# Shaping a minibinder against a carbohydrate deacetylase

The target is a carbohydrate deacetylase from Eubacteriales.

Target sequence: MKKVIINADDFGLTKGVSLGILDSMEKGVVTETTAMANGLYIKEAIEEAKVRGIKNIGVHLTLTWGKPILPKEEIKSIVSEEGNFHRRIDLVENINYEEVKKEFKAQIEKIISMGIVPTHLDGHHHAFAFTNEGLDVVFELAKEYNLPVRCPFIENLNYFKDNNIKTTDDMCIDFYNEGVSEDYLIKVLENAKDGEVLEIMCHPAYVDEDLINATSYNKHRAEEFRVLTSEKIKTYINENNIELIGFNEI

Starting minibinder: MLSEEELKRIKDAVKEFEDFLKFVFNHRIFLEFFKELKGFDSEEAEKRANRFVNWFIYDYYPDFDKDEIKELRKLMKKAFKKFLKKR

Predicted structure:
């Protein structure tokens, strides 16, 4: 039996992203999503998830898009003078551990305050993993909240395990951009190993103007939605001994 | 065929990738990543390096067209190999 988590990033970013993710979970093969506490539509997205009874929601920890949860005066090392996150983590010169910890904890607590019991932690643009400070904070918070963490690069799986961080056995980040196709997704599923847990990262969405304005990865999300809700993919999963699971089952 | 403008954009992107590699190499999780990568034979190591390059291109340059991405991938793979040799 192959066990697969199909995890949709950016829940709450825009209305189109959020509704596309929820429809992909109800009508498609998506099994988890991960919520941006600072997303444009996060409040409405979580209310809609509750109405639909969708509970498999993690926290998509963010340092590289939009505005922080905390006032900039508390977190100067991770924001611009204008109070926005930097677009790329390599632009942050003197990242401060305590400031990252306060902000990430505020992001987690905001999602919890909306009535969600988070299933896992991951990071927007994988940004936490590119600094020692971000990594240490996320590992500490994962232990504090007793949550698994997405390991974005499989070369780091032993590092996560050696630090007692629960994660999956394998990870696909290549179902993205030009890699979005039914044939490629079937190839990824075919190559999954029995008795192991594979996470597949995805970004299904209905493409709205807010999404076009929010990120350069926009139009391909419609194709992700089509593939993840296609009869071909649903049939393949049903016929090939694949168990779709969430992070609560690892 | 890539224009002179497209080739300049690609050259600038490759330099940005080289700078990013220098940035992440100062962080212990990527020191472990590079150690794991070097532990595989050359064919498997190349596959894994290519996966990392694809991630960087798609995350940072999702608006480049297919011909530009093909050239970016080729040049960034070469830069990554060179970077690993210098380790």
């Amino acid at each position: 039996m192959k066990k697969v988590i199909i995890n949709a990033d950016d829940f709450g970013l825009t209305k189109g992203v959020s509704l596309g993710i929820l429809d992909s979970m109800e009508k498609g093969v998506v099994t988890e999503t991960t919520a941006m506490a600072n997303g444009l539509y996060i409040k409405e997205a979580i209310e809609e998830a509750k109405v639909r009874g969708i509970k498999n929601i993690g926290v998509h920890l963010t340092l590289t898009w939009g505005k922080p949860i905390l006032p900039k005066e508390e977190i100067k090392s991770i924001v611009s003078e204008e109070g926005n996150f930097h677009r790329r983590i390599d632009l942050v010169e003197n990242i401060n551990y305590e400031e990252v910890k306060k902000e990430f904890k505020a992001q987690i607590e905001k999602i919890i305050s909306m009535g969600i019991v988070p299933t896992h932690l991951d990071g927007h643009h994988h940004a936490f993993a590119f600094t020692n400070e971000g990594l240490d904070v996320v590992f500490e918070l994962a232990k504090e909240y007793n949550l698994p963490v997405r390991c974005p690069f499989i070369e780091n799986l032993n590092y996560f395990k050696d630090n007692n961080i629960k994660t999956t056995d394998d990870m696909c980040i290549d179902f993205y951009n030009e890699g979005v196709s039914e044939d490629y997704l079937i190839k990824v599923l075919e190559n999954a190993k029995d008795g192991e847990v594979l996470e597949i990262m995805c970004h299904p969405a209905y493409v709205d103007e807010d999404l076009i304005n929010a990120t350069s990865y926009n139009k391909h999300r419609a194709e992700e939605f089509r593939v993840l809700t296609s009869e071909k993919i649903k049939t393949y999963i049903n016929e090939n001994n694949i168990e779709l699971i969430g992070f609560n089952e690892i | 065929m890539l224009s002179e403008e497209e080739l300049k954009r690609i050259k600038d992107a490759v330099k940005e990738f080289e700078d990013f590699l220098k940035f992440v190499f100062n962080h212990r999780i990527f020191l472990e990543f590079f150690k794991e990568l070097k532990g595989f034979d050359s064919e498997e190591a190349e596959k894994r390096a290519n996966r990392f390059v694809n991630w960087f291109i798609y995350d940072y340059y999702p608006d480049f067209d297919k011909d530009e991405i093909k050239e970016l991938r080729k040049l960034m793979k070469k830069a990554f190999k060179k970077f690993l040799k210098k380790r």

Every structure here is a computer model, and every effect on binding is predicted from those models rather than measured.

## R28A + F33L + R73K

The binder's Arg28, in helix 2, forms a salt bridge with the target's Asp136 and hydrogen bonds with Asn132 and Tyr159. Its neighbor Phe33 rests against the target's Phe153 and Glu155, while Arg73 in helix 4 has no steady partner. Do these replacements tighten or loosen binding?

They loosen it, the prediction says. Ala28 only grazes the target's Asn132, and Leu33 keeps Glu155 but loses Phe153. The lost polar network is a plausible cause, though this step cannot separate the replacements.

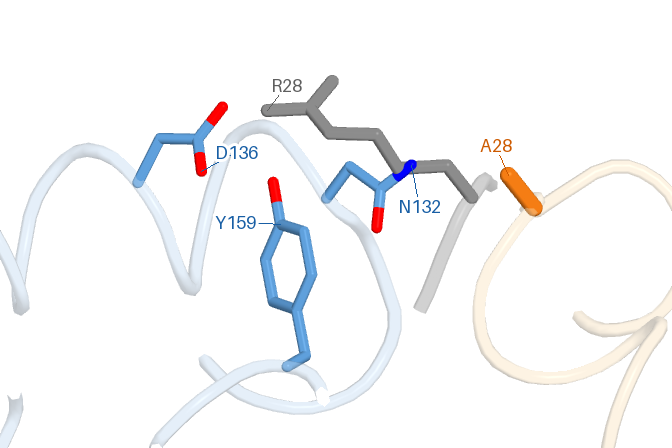
R28A beside the target's Asn132, Asp136 and Tyr159, with the old side chain gray, the new one orange and target residues blue. Here and below, any dashes link polar atoms that lie close in one sampled model; the text counts only contacts that most of the models share.

## F20A

Phe20, in binder helix 1, lies against the target's Asp90 and Phe130. Gain, loss or no change from alanine?

No real change is predicted, so the starting design remains the parent. Ala20 just brushes the target's Arg88, but the binder's Asn26 and His27 find new hydrogen bonds that may offset the missing ring.

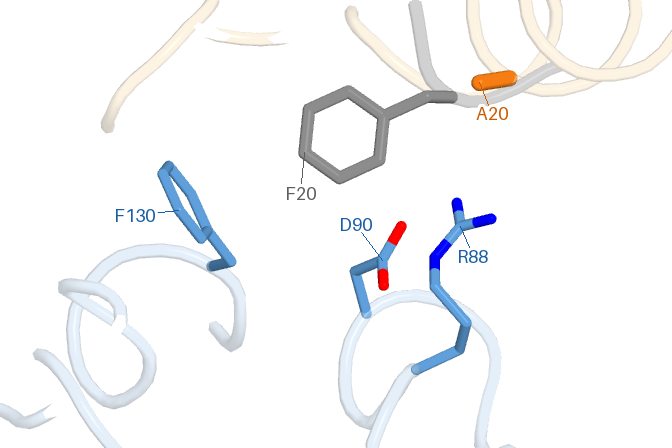
F20A with the target's Arg88, Asp90 and Phe130.

## R51K + W55Y + Y58N

In binder helix 3, Arg51 pairs with the target's Asp174. Trp55 touches the target's His126, Phe130, Phe153 and Ile173, and Tyr58 meets Tyr176 and Asn177 while hydrogen bonding to Glu178. Does this trio help or harm?

It harms predicted binding severely. The model can no longer place the binder reliably, leaving no contacts to explain the loss.

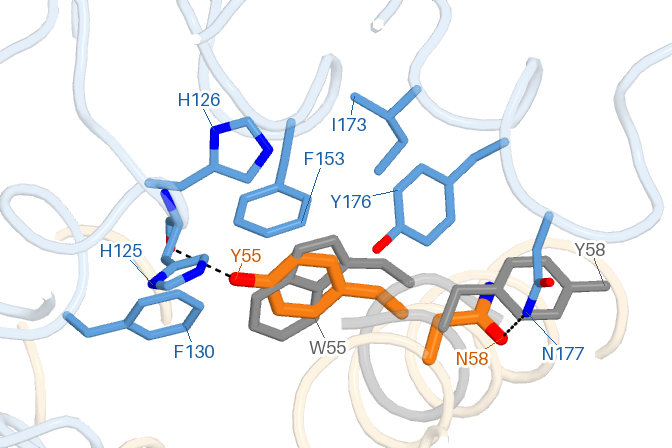
W55Y and Y58N among the target's His125, His126, Phe130, Phe153, Ile173, Tyr176 and Asn177.

## H27N + W55Y + Y58N

The same replacements of Trp55 and Tyr58 now accompany one at His27, a binder loop residue touching the target's Phe130, Thr131 and Asn132. Is binding tighter or looser?

Tighter, by the look of the model, and this becomes the parent. Asn27 hydrogen bonds to the backbone of the target's Phe130, and Tyr55 to that of Pro152, while Asn58 makes a backbone hydrogen bond with Tyr176. Smaller polar side chains may suit these exposed stretches of main chain, but the credit belongs to the set.

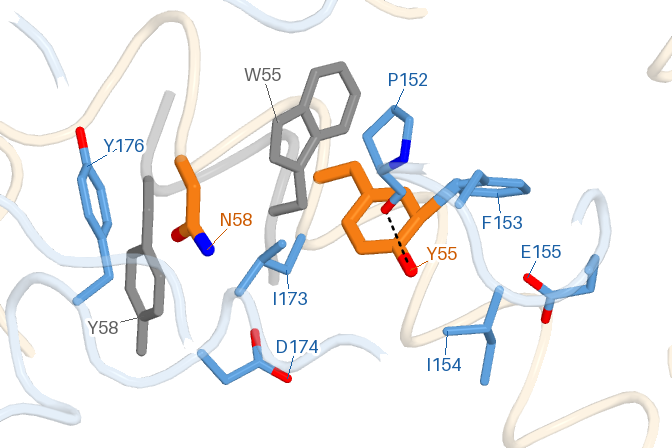
W55Y and Y58N near the target's Pro152, Phe153, Ile173 and Tyr176.

## R48D

In this parent, Arg48 of helix 3 only skims the target's Glu155. Would aspartate bring a gain, a loss or no change?

A large predicted loss, with no trustworthy bound arrangement. Repulsion from the target's Glu155 is a likely reason: even a lightly engaged position can be sensitive to charge.

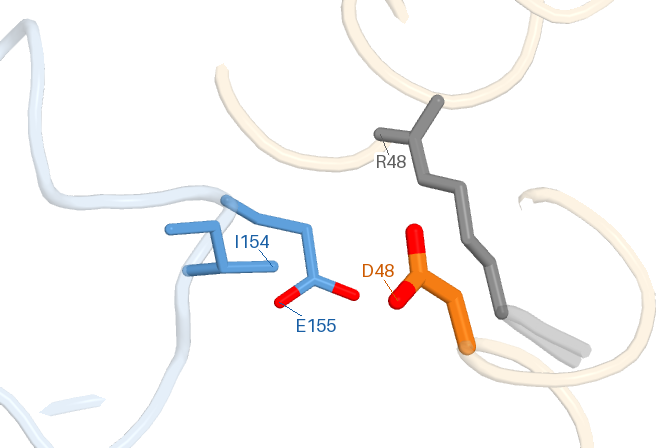
R48D beside the target's Ile154 and Glu155.

## D59S

Asp59, at the end of binder helix 3, leans on the target's His125. Does serine help or harm?

It helps in the prediction and is carried into the new parent. Ser59 keeps the contact and adds a backbone hydrogen bond with the target's His125, while the binder's Arg51 now bonds to the backbone of the target's Pro152 and Met171. A small, neutral side chain probably settles here more easily than a carboxylate.

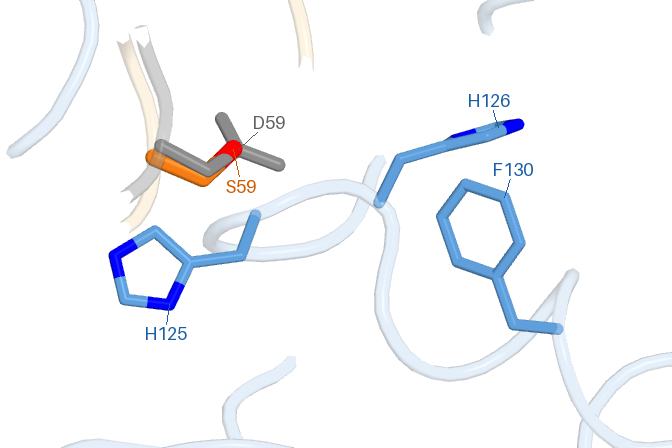
D59S with the target's His125, His126 and Phe130.

## P62A

Pro62, in the binder loop after helix 3, touches the target's Tyr176, Ser216 and Tyr217 and makes a backbone hydrogen bond with Asn177. Does alanine tighten or loosen the hold?

Seemingly neither, as modelled, and the parent stays. Ala62 retains the target's Tyr217 and forms a backbone hydrogen bond with Ser216, so the loop appears to trade contacts evenly.

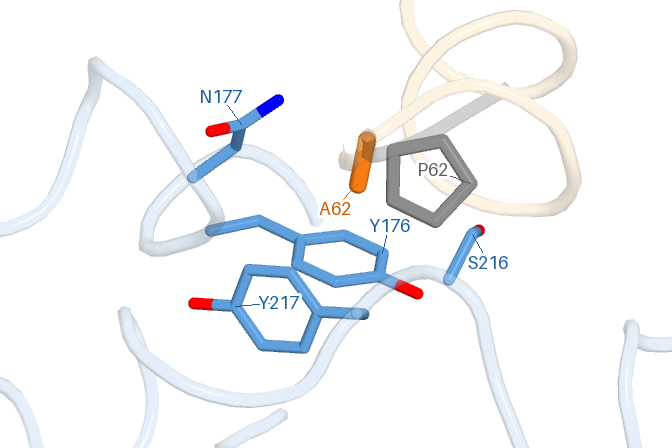
P62A among the target's Tyr176, Asn177, Ser216 and Tyr217.

## R28W

The binder's Arg28 still links the target's Asn132, Asp136 and Tyr159. What does tryptophan bring: gain, loss or no change?

A large loss is predicted. Trp28 hydrogen bonds to the target's Asn132 and lies against Tyr159, but the Asp136 salt bridge and the Tyr159 hydrogen bond are gone. Aromatic bulk apparently cannot stand in for arginine's charge and reach.

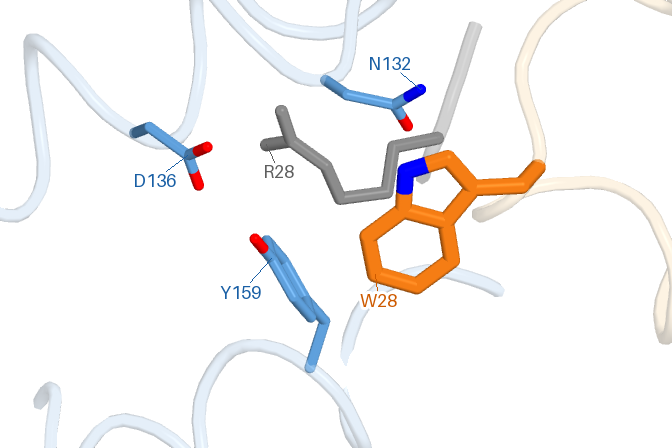
R28W beside the target's Asn132, Asp136 and Tyr159.

## E16A + R28K + Y55K

Glu16, in binder helix 1, forms salt bridges with the target's Arg87 and Arg88. The binder's Arg28 holds its polar network, and Tyr55 sits against the target's Phe153. Do these replacements help or harm?

They do great harm in the model, which finds no dependable placement. Removing an acid from beside arginines, shortening Arg28 and putting a charge near an aromatic ring could each contribute.

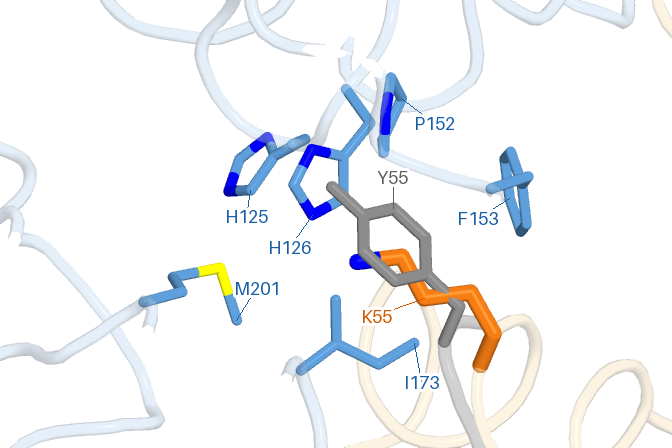
Y55K with the target's His125, His126, Pro152, Phe153, Ile173 and Met201.

## I69R

Ile69, in binder helix 4, scarcely reaches the target's Asn177 and Glu178. Will arginine tighten or loosen binding?

Predicted binding hardly moves, and Ile69 stays. Arg69 touches the target's Asn177 and forms a salt bridge with Glu178, but the binder's Pro62 slips off the target's Tyr176 and Ser216, perhaps cancelling the benefit.

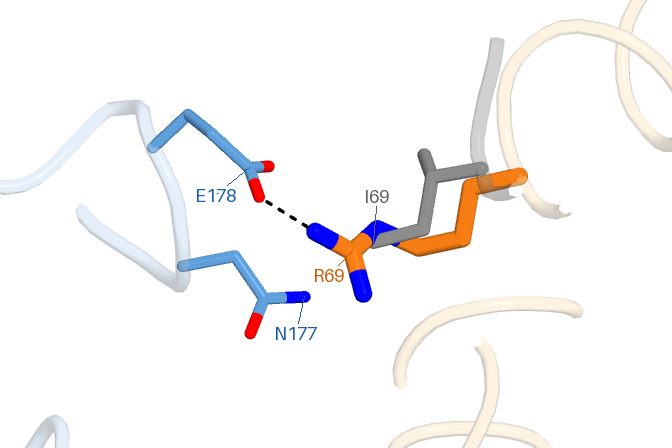
I69R beside the target's Asn177 and Glu178.

## F33A

The binder's Phe33 now touches only the target's Glu155. Is alanine a gain, a loss or no change?

A loss, by prediction. Ala33 hardly meets the target's Glu155 and Asn156, and the binder's Ile29 and distant Ser59 lose their backbone hydrogen bonds to the target. The ring may therefore help position the binder as a whole.

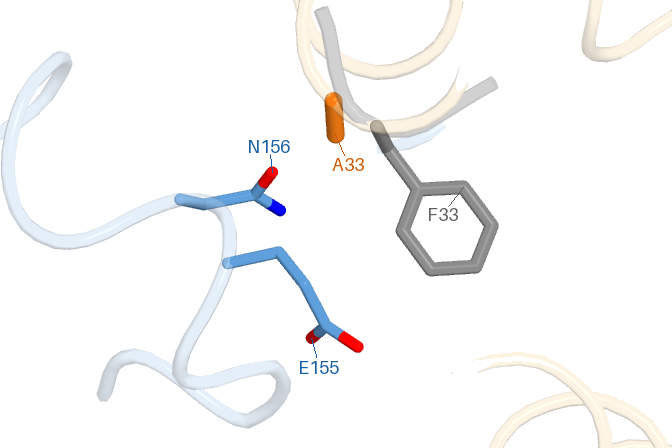
F33A near the target's Glu155 and Asn156.

## F20I + N27R + Y55S

The binder's Phe20 covers the target's Asp90 and Phe130, Asn27 bonds to the target's Phe130 backbone, and Tyr55 meets the target's Phe153. Does replacing them together help or harm?

The predicted harm is large, and the binder's position becomes uncertain. Since alanine is tolerated at 20, suspicion falls more on the long Arg27 or the ringless Ser55, though neither is tested alone.

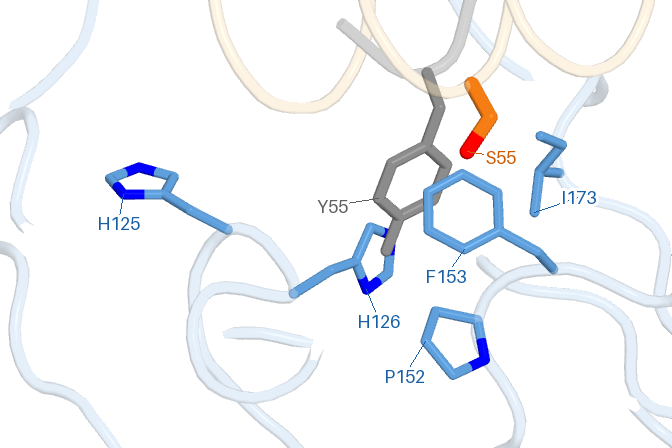
Y55S with the target's His125, His126, Pro152, Phe153 and Ile173.

## I29P

Ile29, early in binder helix 2, nestles among the target's Leu135, Asn156, Tyr159 and Phe160, with a backbone hydrogen bond to Asn156. Tighter or looser with proline?

Looser, going by the model. Pro29 loses the target's Phe160 and the hydrogen bond, probably because it is shorter and has no backbone NH to donate.

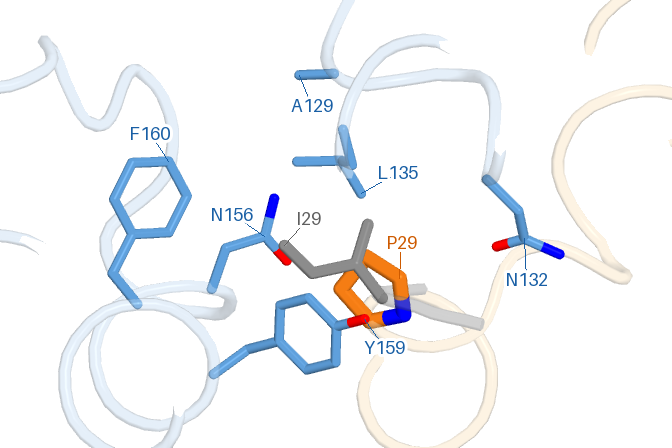
I29P among the target's Ala129, Asn132, Leu135, Asn156, Tyr159 and Phe160.

## D19E

Asp19, in binder helix 1, makes only glancing contact with the target's Asp90. Gain, loss or no change from glutamate?

Essentially no change is expected, so the parent stands. Glu19 carries the same charge and stays just as marginal.

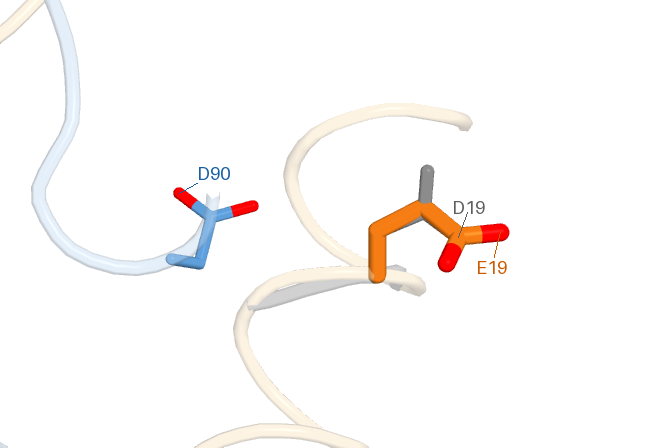
D19E beside the target's Asp90.

## N27Q + F33I + R51K

The binder's Asn27 bonds to the target's Phe130 backbone, and Phe33 touches the target's Glu155. Arg51 bonds to the backbone of the target's Pro152 and Met171. Do these conservative replacements help or harm?

They harm predicted binding. Gln27 switches to the backbone of the target's Asn132, Ile33 keeps Glu155, and Lys51 touches Phe153 but loses arginine's hydrogen bonds. Exact length and shape seem to matter, though the blame cannot be divided.

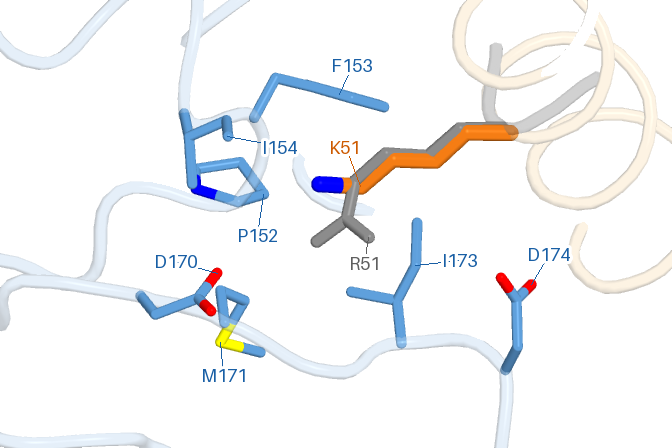
R51K among the target's Pro152, Phe153, Ile154, Asp170, Met171, Ile173 and Asp174.

## What does this target want?

The best design carries H27N + W55Y + Y58N + D59S and is predicted to bind far better than the starting one.

Final minibinder: MLSEEELKRIKDAVKEFEDFLKFVFNNRIFLEFFKELKGFDSEEAEKRANRFVNYFINSYYPDFDKDEIKELRKLMKKAFKKFLKKR

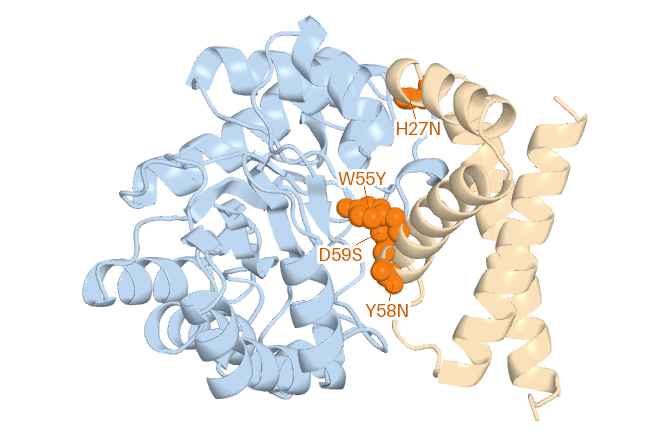
The final complex, target pale blue and binder pale orange, with side chains that differ from the start as orange spheres.

The predictions favor a binder with Arg28 facing the target's Asp136, Arg48 near Glu155, and a hydrophobic Ile29 reaching Leu135, Tyr159 and Phe160. They favor a bulky Phe33 and a small, neutral Ser59 against the target's His125. The binder's Asn27, Tyr55 and Asn58 are favored as a set, with Tyr55 joining Phe30 and Phe52 around the target's Phe153. Keeping Glu16 opposite the target's arginines and Arg51 along its backbone also looks prudent, although the evidence comes only from combined replacements.

Binder positions 19, 20, 62 and 69 tolerate the single replacements tried. The predictions argue against an acid at 48, tryptophan at 28, proline at 29 and alanine at 33, and they suggest caution about removing the ring at 55.